Review of minibinder variants against an Actinomycetes antibiotic biosynthesis monooxygenase

The site on this antibiotic biosynthesis monooxygenase posed a problem of mixed chemistry. Nonpolar side chains on its helices lay near arginines, a lysine and a strand bearing an aspartate, so a binder had to cover greasy surface without leaving charged groups short of water or partners.

Target sequence: MAYVVLATWIAKPGEADAIRKILETVTPGNRAEEKVLAFQAHVSKDDPNTFVLYEKYADASGYADHRGTEAFKTHVLGDAIPRLADRTVREFETIE

Starting design, a 64-residue minibinder: SNMSEPERQALIAREIKYTKSEIVYHKGVLAALERGGASKENLNQARQEVEDSKAKLVALKGMQ

Predicted starting complex, target first:
Amino acid sequence: MAYVVLATWIAKPGEADAIRKILETVTPGNRAEEKVLAFQAHVSKDDPNTFVLYEKYADASGYADHRGTEAFKTHVLGDAIPRLADRTVREFETIE
Amino acid sequence: SNMSEPERQALIAREIKYTKSEIVYHKGVLAALERGGASKENLNQARQEVEDSKAKLVALKGMQ
């Protein structure tokens, strides 16, 4: 079974382009992490400020490792999150 | 359950270490959201995550 995270990021007005750029910047490194099985950012077709991040990890420790990386601290905690009006994170286990 | 007491204490200690790192993470997220002026609902949810992880730590220490 794998560990899945669905994050919804709603950018503050005028911040969507910066959020898109951050997501483009971090995605290759995120996908290269040992326990990351998938990482895909999406922008809503109905609202350009709304992004959905699909994250799949080998297990819960993979998500913990991800949140401890220097890339996460710099680009997510230090840059992206302050530009958000709202952030929700939901966690799942795959049924198979 | 046939888990030995040393095995049980080792598992609790690992979970305590993990939960301490969760507290640090949730506090970091809360601080970043506060700095950016996130919605009141999102700030309240982030505050709740900090409190929930602290409560989990207290419960785990009580199981030792």

No measurements lay behind this review, and its structures and binding outcomes were all predictions.

At the start, binder helix 1 supplied most of the interface, from Y18 to G36, while S39 in the following loop and N42 in helix 2 met the target strand at A85 to R87. Each variant was made from, and compared with, the best design so far, called the parent.

1. Following G28S and L33P, the complex showed greatly impaired predicted binding, and the parent was retained. In binder helix 1, G28 had only grazed target L77, while L33 had rested against target I81. The variant could not be placed reliably. Proline removes a backbone hydrogen-bond donor and tends to distort helices, which made L33P the likelier cause, though neither substitution was tested alone.

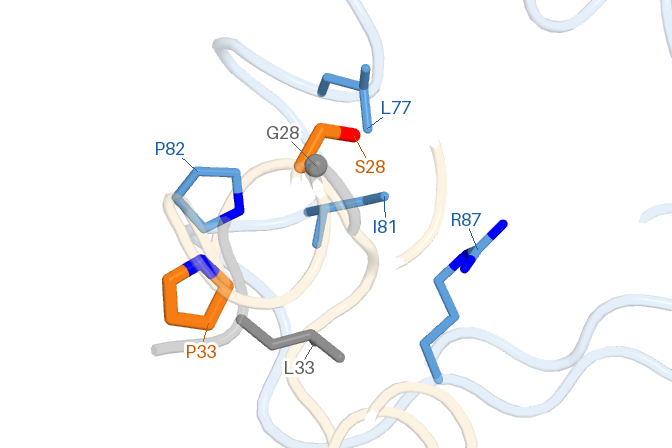
G28S and L33P overlaid on the parent's pose near target L77, I81 and P82, with old side chains gray, new ones orange and target residues blue. The close-ups each come from a single predicted structure, whose polar contacts are dashed; the discussion ignores those that don't recur across predictions.

2. Relative to the parent, A32L with R35M made the design a far poorer predicted binder. In helix 1, binder A32 had nestled against target L77, I81 and P82, and binder R35 had hydrogen-bonded to the L77 backbone. No dependable pose emerged. Leucine may have been too large for the alanine's space, and methionine could not replace arginine as a hydrogen-bond donor.

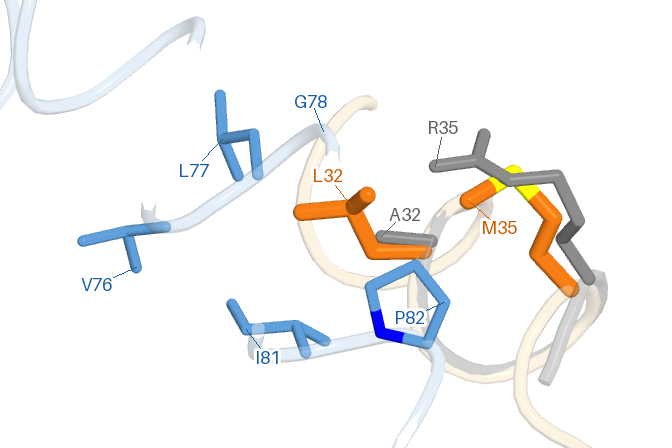
A32L and R35M overlaid on the parent's pose beside target L77, G78, I81 and P82.

3. In silico, the A32K variant's affinity declined steeply relative to the parent. Its position on the target was uncertain, but this single substitution showed that a change at binder position 32 was enough for a large loss. A long, charged lysine probably suited neither the size nor the nonpolar character of the patch at target L77, I81 and P82.

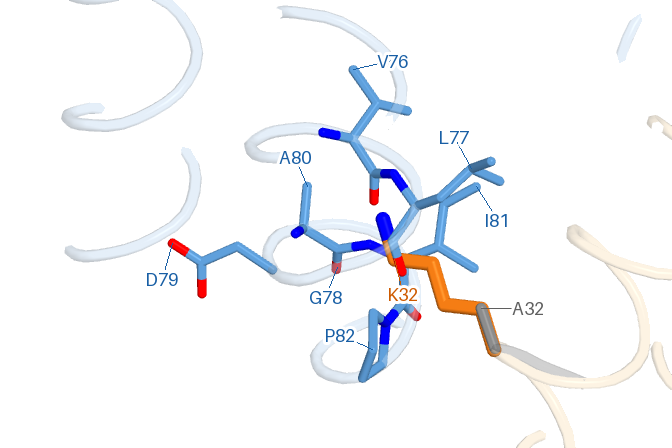
A32K overlaid on the parent's pose against target residues V76 to P82.

4. Introducing Y25F and V50I into the binder sharply decreased its predicted affinity. Binder Y25, in helix 1, had lain against target R67 and F72 and hydrogen-bonded to target R87, whereas V50, in helix 2, had made no consistent contact. The variant had no well-defined pose. Loss of the tyrosine hydroxyl was the more direct explanation, although an effect of isoleucine on the binder's own packing could not be excluded.

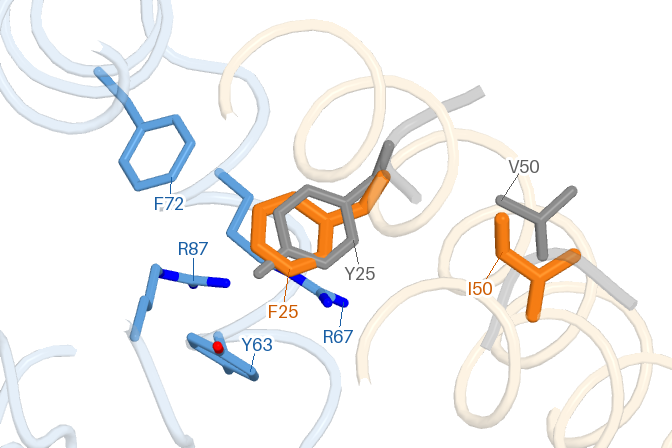
Y25F and V50I, shown with target Y63, R67, F72 and R87.

5. Predicted affinity after Y25A and R35P was greatly reduced, and no reliable complex was obtained. Alanine removed the binder ring that had covered target R67 and F72, along with the hydroxyl available to R87. Proline removed the arginine that had bonded to the target L77 backbone and may also have disturbed helix 1. Either could have accounted for the loss.

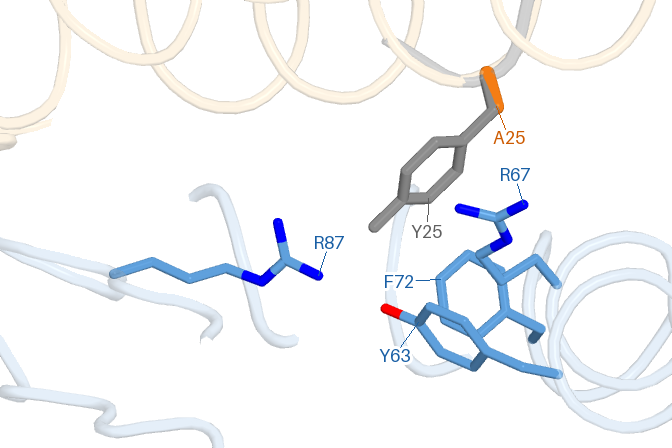
Y25A overlaid on the parent's pose among target Y63, R67, F72 and R87.

6. R35W with G36Y likely made the design a much looser binder than the parent, according to the prediction. Binder R35 had bonded to the backbone of target L77, and the backbone of binder G36 to target K12. The variant's placement was unresolved. Large aromatic rings may have crowded this end of helix 1, but their separate effects were unknown.

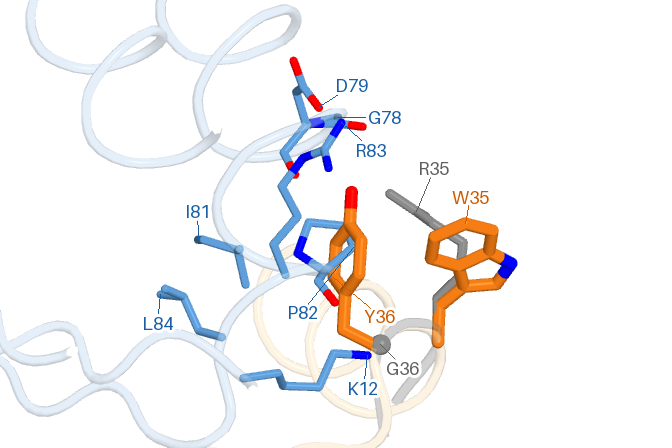
R35W and G36Y overlaid on the parent's pose near target K12, G78, I81 and P82.

7. Following E22D and S39D, the complex showed improved predicted binding, and this variant became the parent. In helix 1, binder E22 had only brushed target R67, whereas the shorter D22 formed a salt bridge with it. In the loop, binder S39 had hydrogen-bonded to target A85 and D86, but D39 held no lasting contact. Elsewhere, binder Y18 gained packing against target S61, and binder N42 a hydrogen bond to the A85 backbone. The salt bridge plausibly outweighed the loop's losses, though neither substitution was isolated.

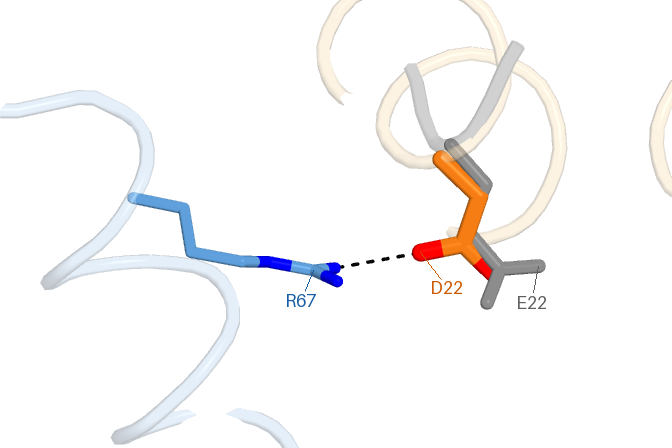
E22D, shown with target R67.

8. Relative to the new parent, A32M with G36Y made the design a much poorer binder in the prediction. No trustworthy pose was found. Binder A32 had fitted against target L77, I81 and P82, and the G36 backbone had bonded to target K12. Enlarging these small residues probably held helix 1 away from the surface, however well methionine's nonpolar character matched it.

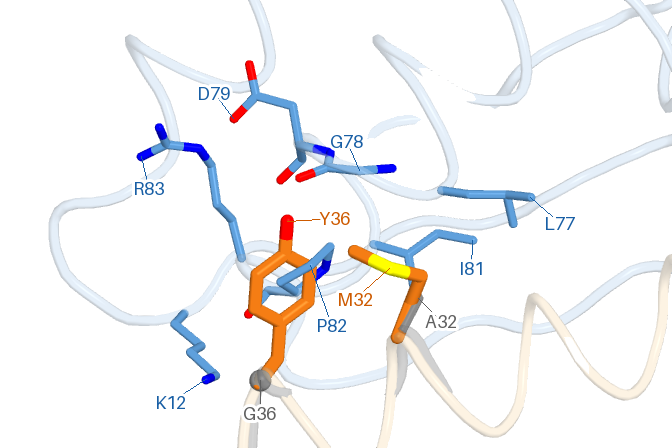
A32M and G36Y overlaid on the parent's pose near target K12, L77, I81 and P82.

9. In silico, the Y25W variant's affinity fell far below the parent's. Binder Y25 had hydrogen-bonded to target Y63 and R87 in this parent while lying against R67 and F72. Tryptophan gave no settled arrangement. Aromatic character alone therefore seemed insufficient, perhaps because the indole was too broad or could not reproduce the bonds of a tyrosine hydroxyl.

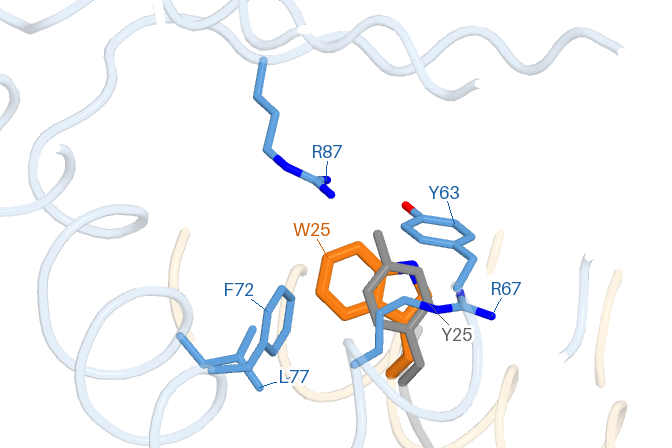
Y25W, shown with target Y63, R67, F72, L77 and R87.

10. Introducing V24E into the binder left its predicted affinity about unchanged, and the substitution was not kept. Although position 24 adjoined Y25 in helix 1, neither valine nor glutamate engaged the target consistently. Consecutive helical side chains point in different directions, which probably explained why a new charge was tolerated so near the interface.

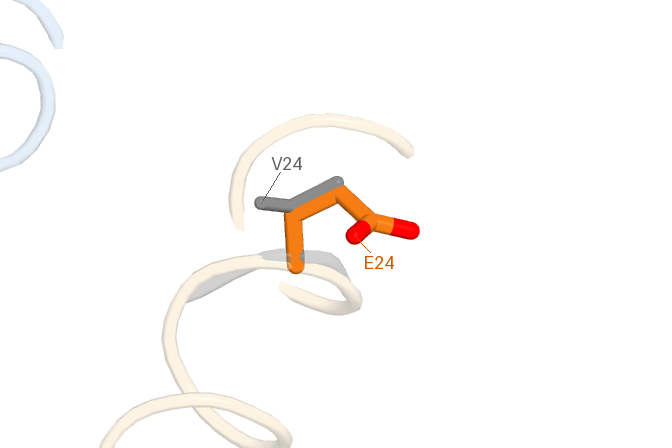
V24E, with no target residue close enough to be drawn.

11. Computed affinity after Y18T and A32G was essentially unchanged, so the parent stayed. Threonine at binder position 18 gave up the contact with target S61, and glycine at 32 only skimmed target L77, I81 and P82. The contacts did not explain why reduced packing cost so little. In this pairing, at least, position 32 tolerated a smaller residue.

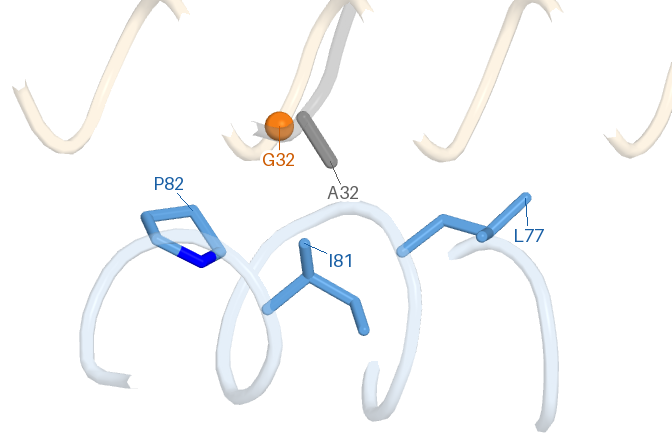
A32G, shown with target L77, I81 and P82.

12. D22Y was predicted to make the design a far looser binder than the parent. It removed the binder carboxylate that had paired with target R67, and the variant could not be positioned with confidence. Lost charge pairing probably contributed, but the starting design had docked without that salt bridge, so the tyrosine's bulk may have mattered too.

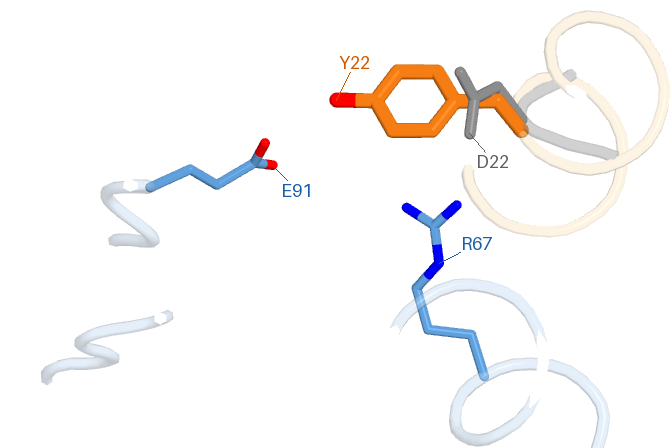
D22Y overlaid on the parent's pose near target R67 and E91.

13. Following D22E and V29E, the modelled complex showed severely impaired binding and no dependable pose. Binder D22 had paired with target R67, and V29, also in helix 1, had leaned on target R87. Glutamate at 22 had been accommodated in the starting design, so suspicion fell more on V29E. Despite the nearby arginine, a carboxylate may have been costly to bury where valine had packed.

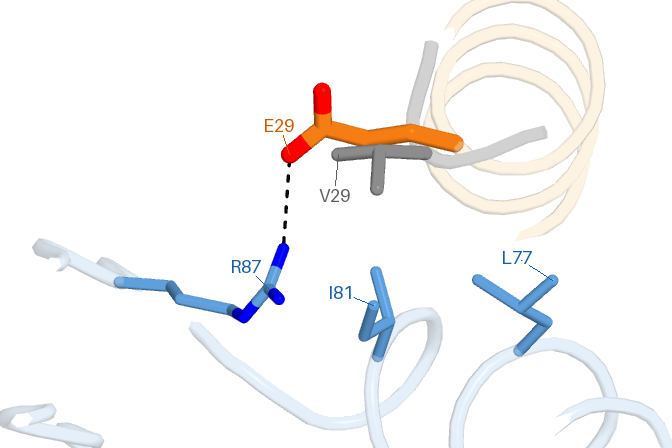
V29E, shown with target L77, I81 and R87.

14. Relative to the parent, A32Y with R35W made the design a far weaker predicted binder. The new contacts could not be established. Tyrosine presumably overfilled the space that binder A32 had occupied against target L77, I81 and P82, while tryptophan replaced the arginine that had reached the L77 backbone. Position 35 was never changed alone, so its own importance remained uncertain.

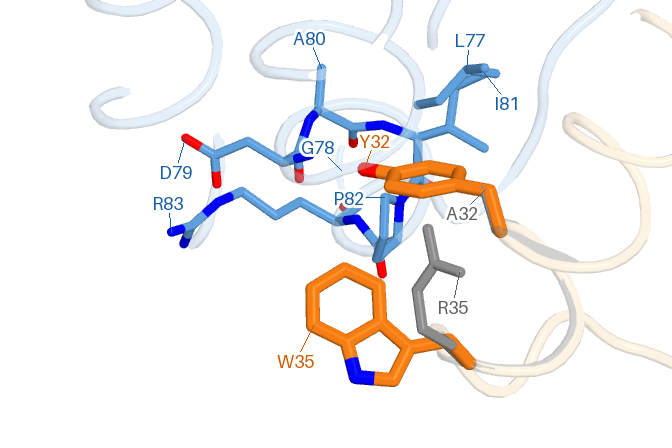
A32Y and R35W overlaid on the parent's pose against target residues L77 to R83.

15. In silico, the N42L variant's affinity improved over the parent's, and the substitution was carried forward. In helix 2, binder N42 had hydrogen-bonded to target D86 and the A85 backbone, whereas leucine simply packed against D86. Exposed hydrogen bonds compete with water and may have been worth little here. Leucine's nonpolar surface and stronger preference for helices could each have helped.

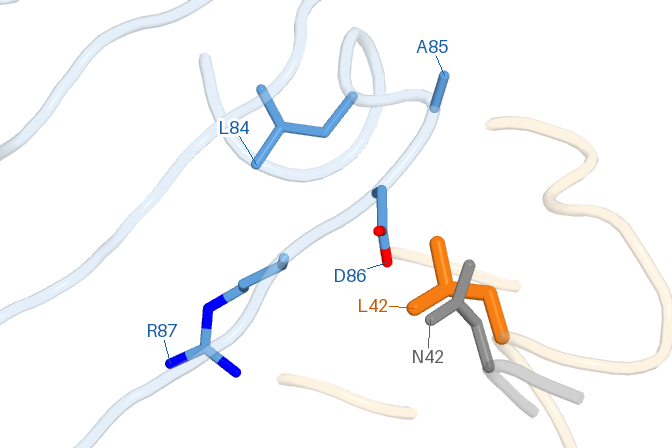
N42L, shown with target L84, A85, D86 and R87.

16. Introducing S53L into the binder decreased its predicted affinity, and it was set aside. Neither serine nor leucine at this helix 2 position held a contact with the target, yet binder Y18 lost its packing against target S61. A small shift between the binder's helices was conceivable, but the local contacts offered no explanation.

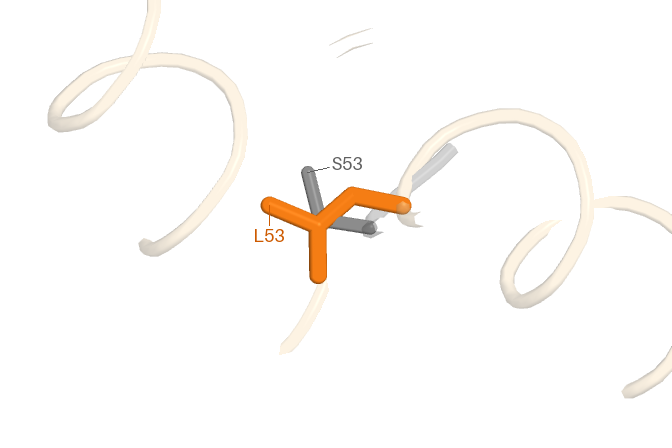
S53L, with no target residue near enough to be shown.

17. Predicted affinity after Y18L and E41R was greatly improved, and the variant became the parent. In helix 1, binder L18 lay against target A60 as well as S61, which tyrosine had already reached. In helix 2, binder E41 had lacked a stable partner, whereas R41 formed a salt bridge with target D86. Binder S21 also gained a hydrogen bond to target R67. Closer packing and the swap of a negative charge for a positive one near D86 were both plausible causes, and their shares could not be separated.

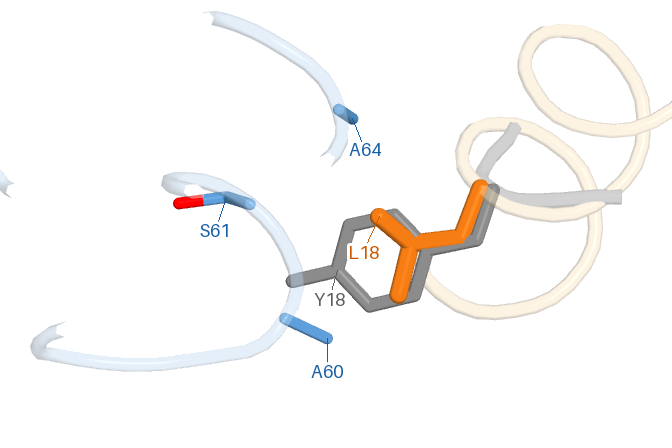
Y18L, shown with target A60, S61 and A64.

18. A32V likely made the design a much looser binder than the parent, as modelled. Valine still touched target L77, I81 and P82, but hydrogen bonds were lost between binder Y25 and target Y63, binder R35 and the target L77 backbone, and the binder G36 backbone and target K12. Even this modest, branched enlargement appeared to wedge helix 1 out of position.

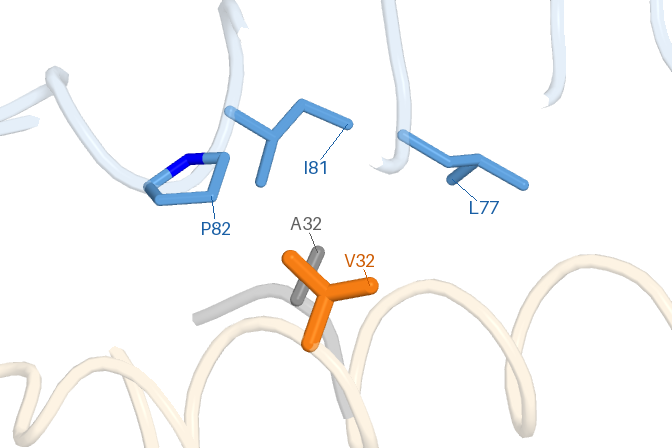
A32V, shown with target L77, I81 and P82.

19. Following G36M, the complex showed strongly impaired predicted binding, and the parent was kept. Binder M36 reached target P82, but the backbone hydrogen bond to target K12 disappeared, as did the bond from binder Y25 to target Y63. The added side chain seemed to gain local packing at the expense of the seating of helix 1.

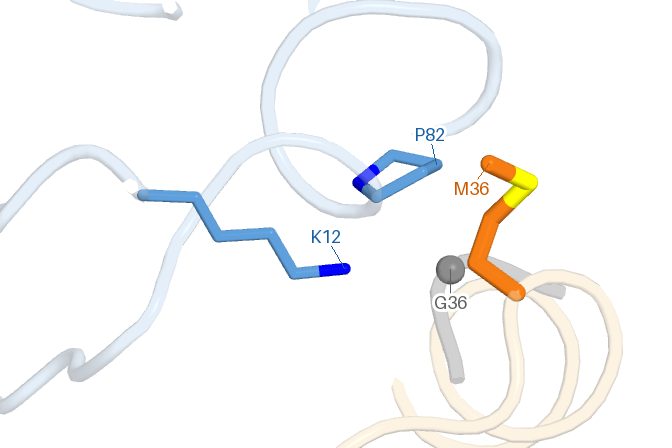
G36M, shown with target K12 and P82.

The best design overall was variant 17, which carried Y18L, E22D, S39D, E41R and N42L. It was predicted to bind far better than the start, and its interface was modelled with confidence.

Final sequence: SNMSEPERQALIAREIKLTKSDIVYHKGVLAALERGGADKRLLNQARQEVEDSKAKLVALKGMQ

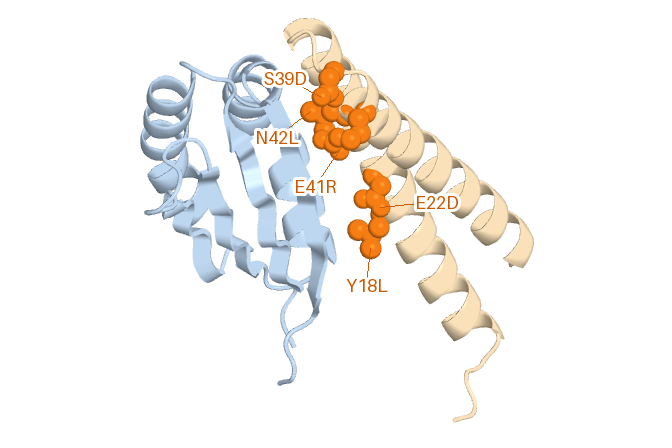
The whole final complex, with the target pale blue, the binder pale orange and the side chains that differ from the start as orange spheres.

The predictions favored a binder whose first helix lay close against the target. That meant tyrosine at binder position 25, covering target R67 and F72 while bonding to Y63 and R87, a very small residue at 32 facing target L77, I81 and P82, and glycine at 36 with its backbone available to target K12. Binder V29 and L33 supplied nonpolar packing against target R87 and I81, and R35 bonded to the target L77 backbone, although none of these three was tested alone.

Around that core, the favored design met target R67 with binder D22 and S21, and target D86 with binder R41 and L42. Binder L18 covered target A60 and S61, and binder Q45 bonded to the target R87 backbone. Among the retained substitutions, only leucine at 42 was shown to help by itself.

The predictions argued against anything larger than alanine at binder position 32, bulky residues at 36, replacement of the tyrosine at 25, and tyrosine in place of the aspartate at 22. On the weaker evidence of paired substitutions, they also disfavored an acid at 29 and proline within helix 1.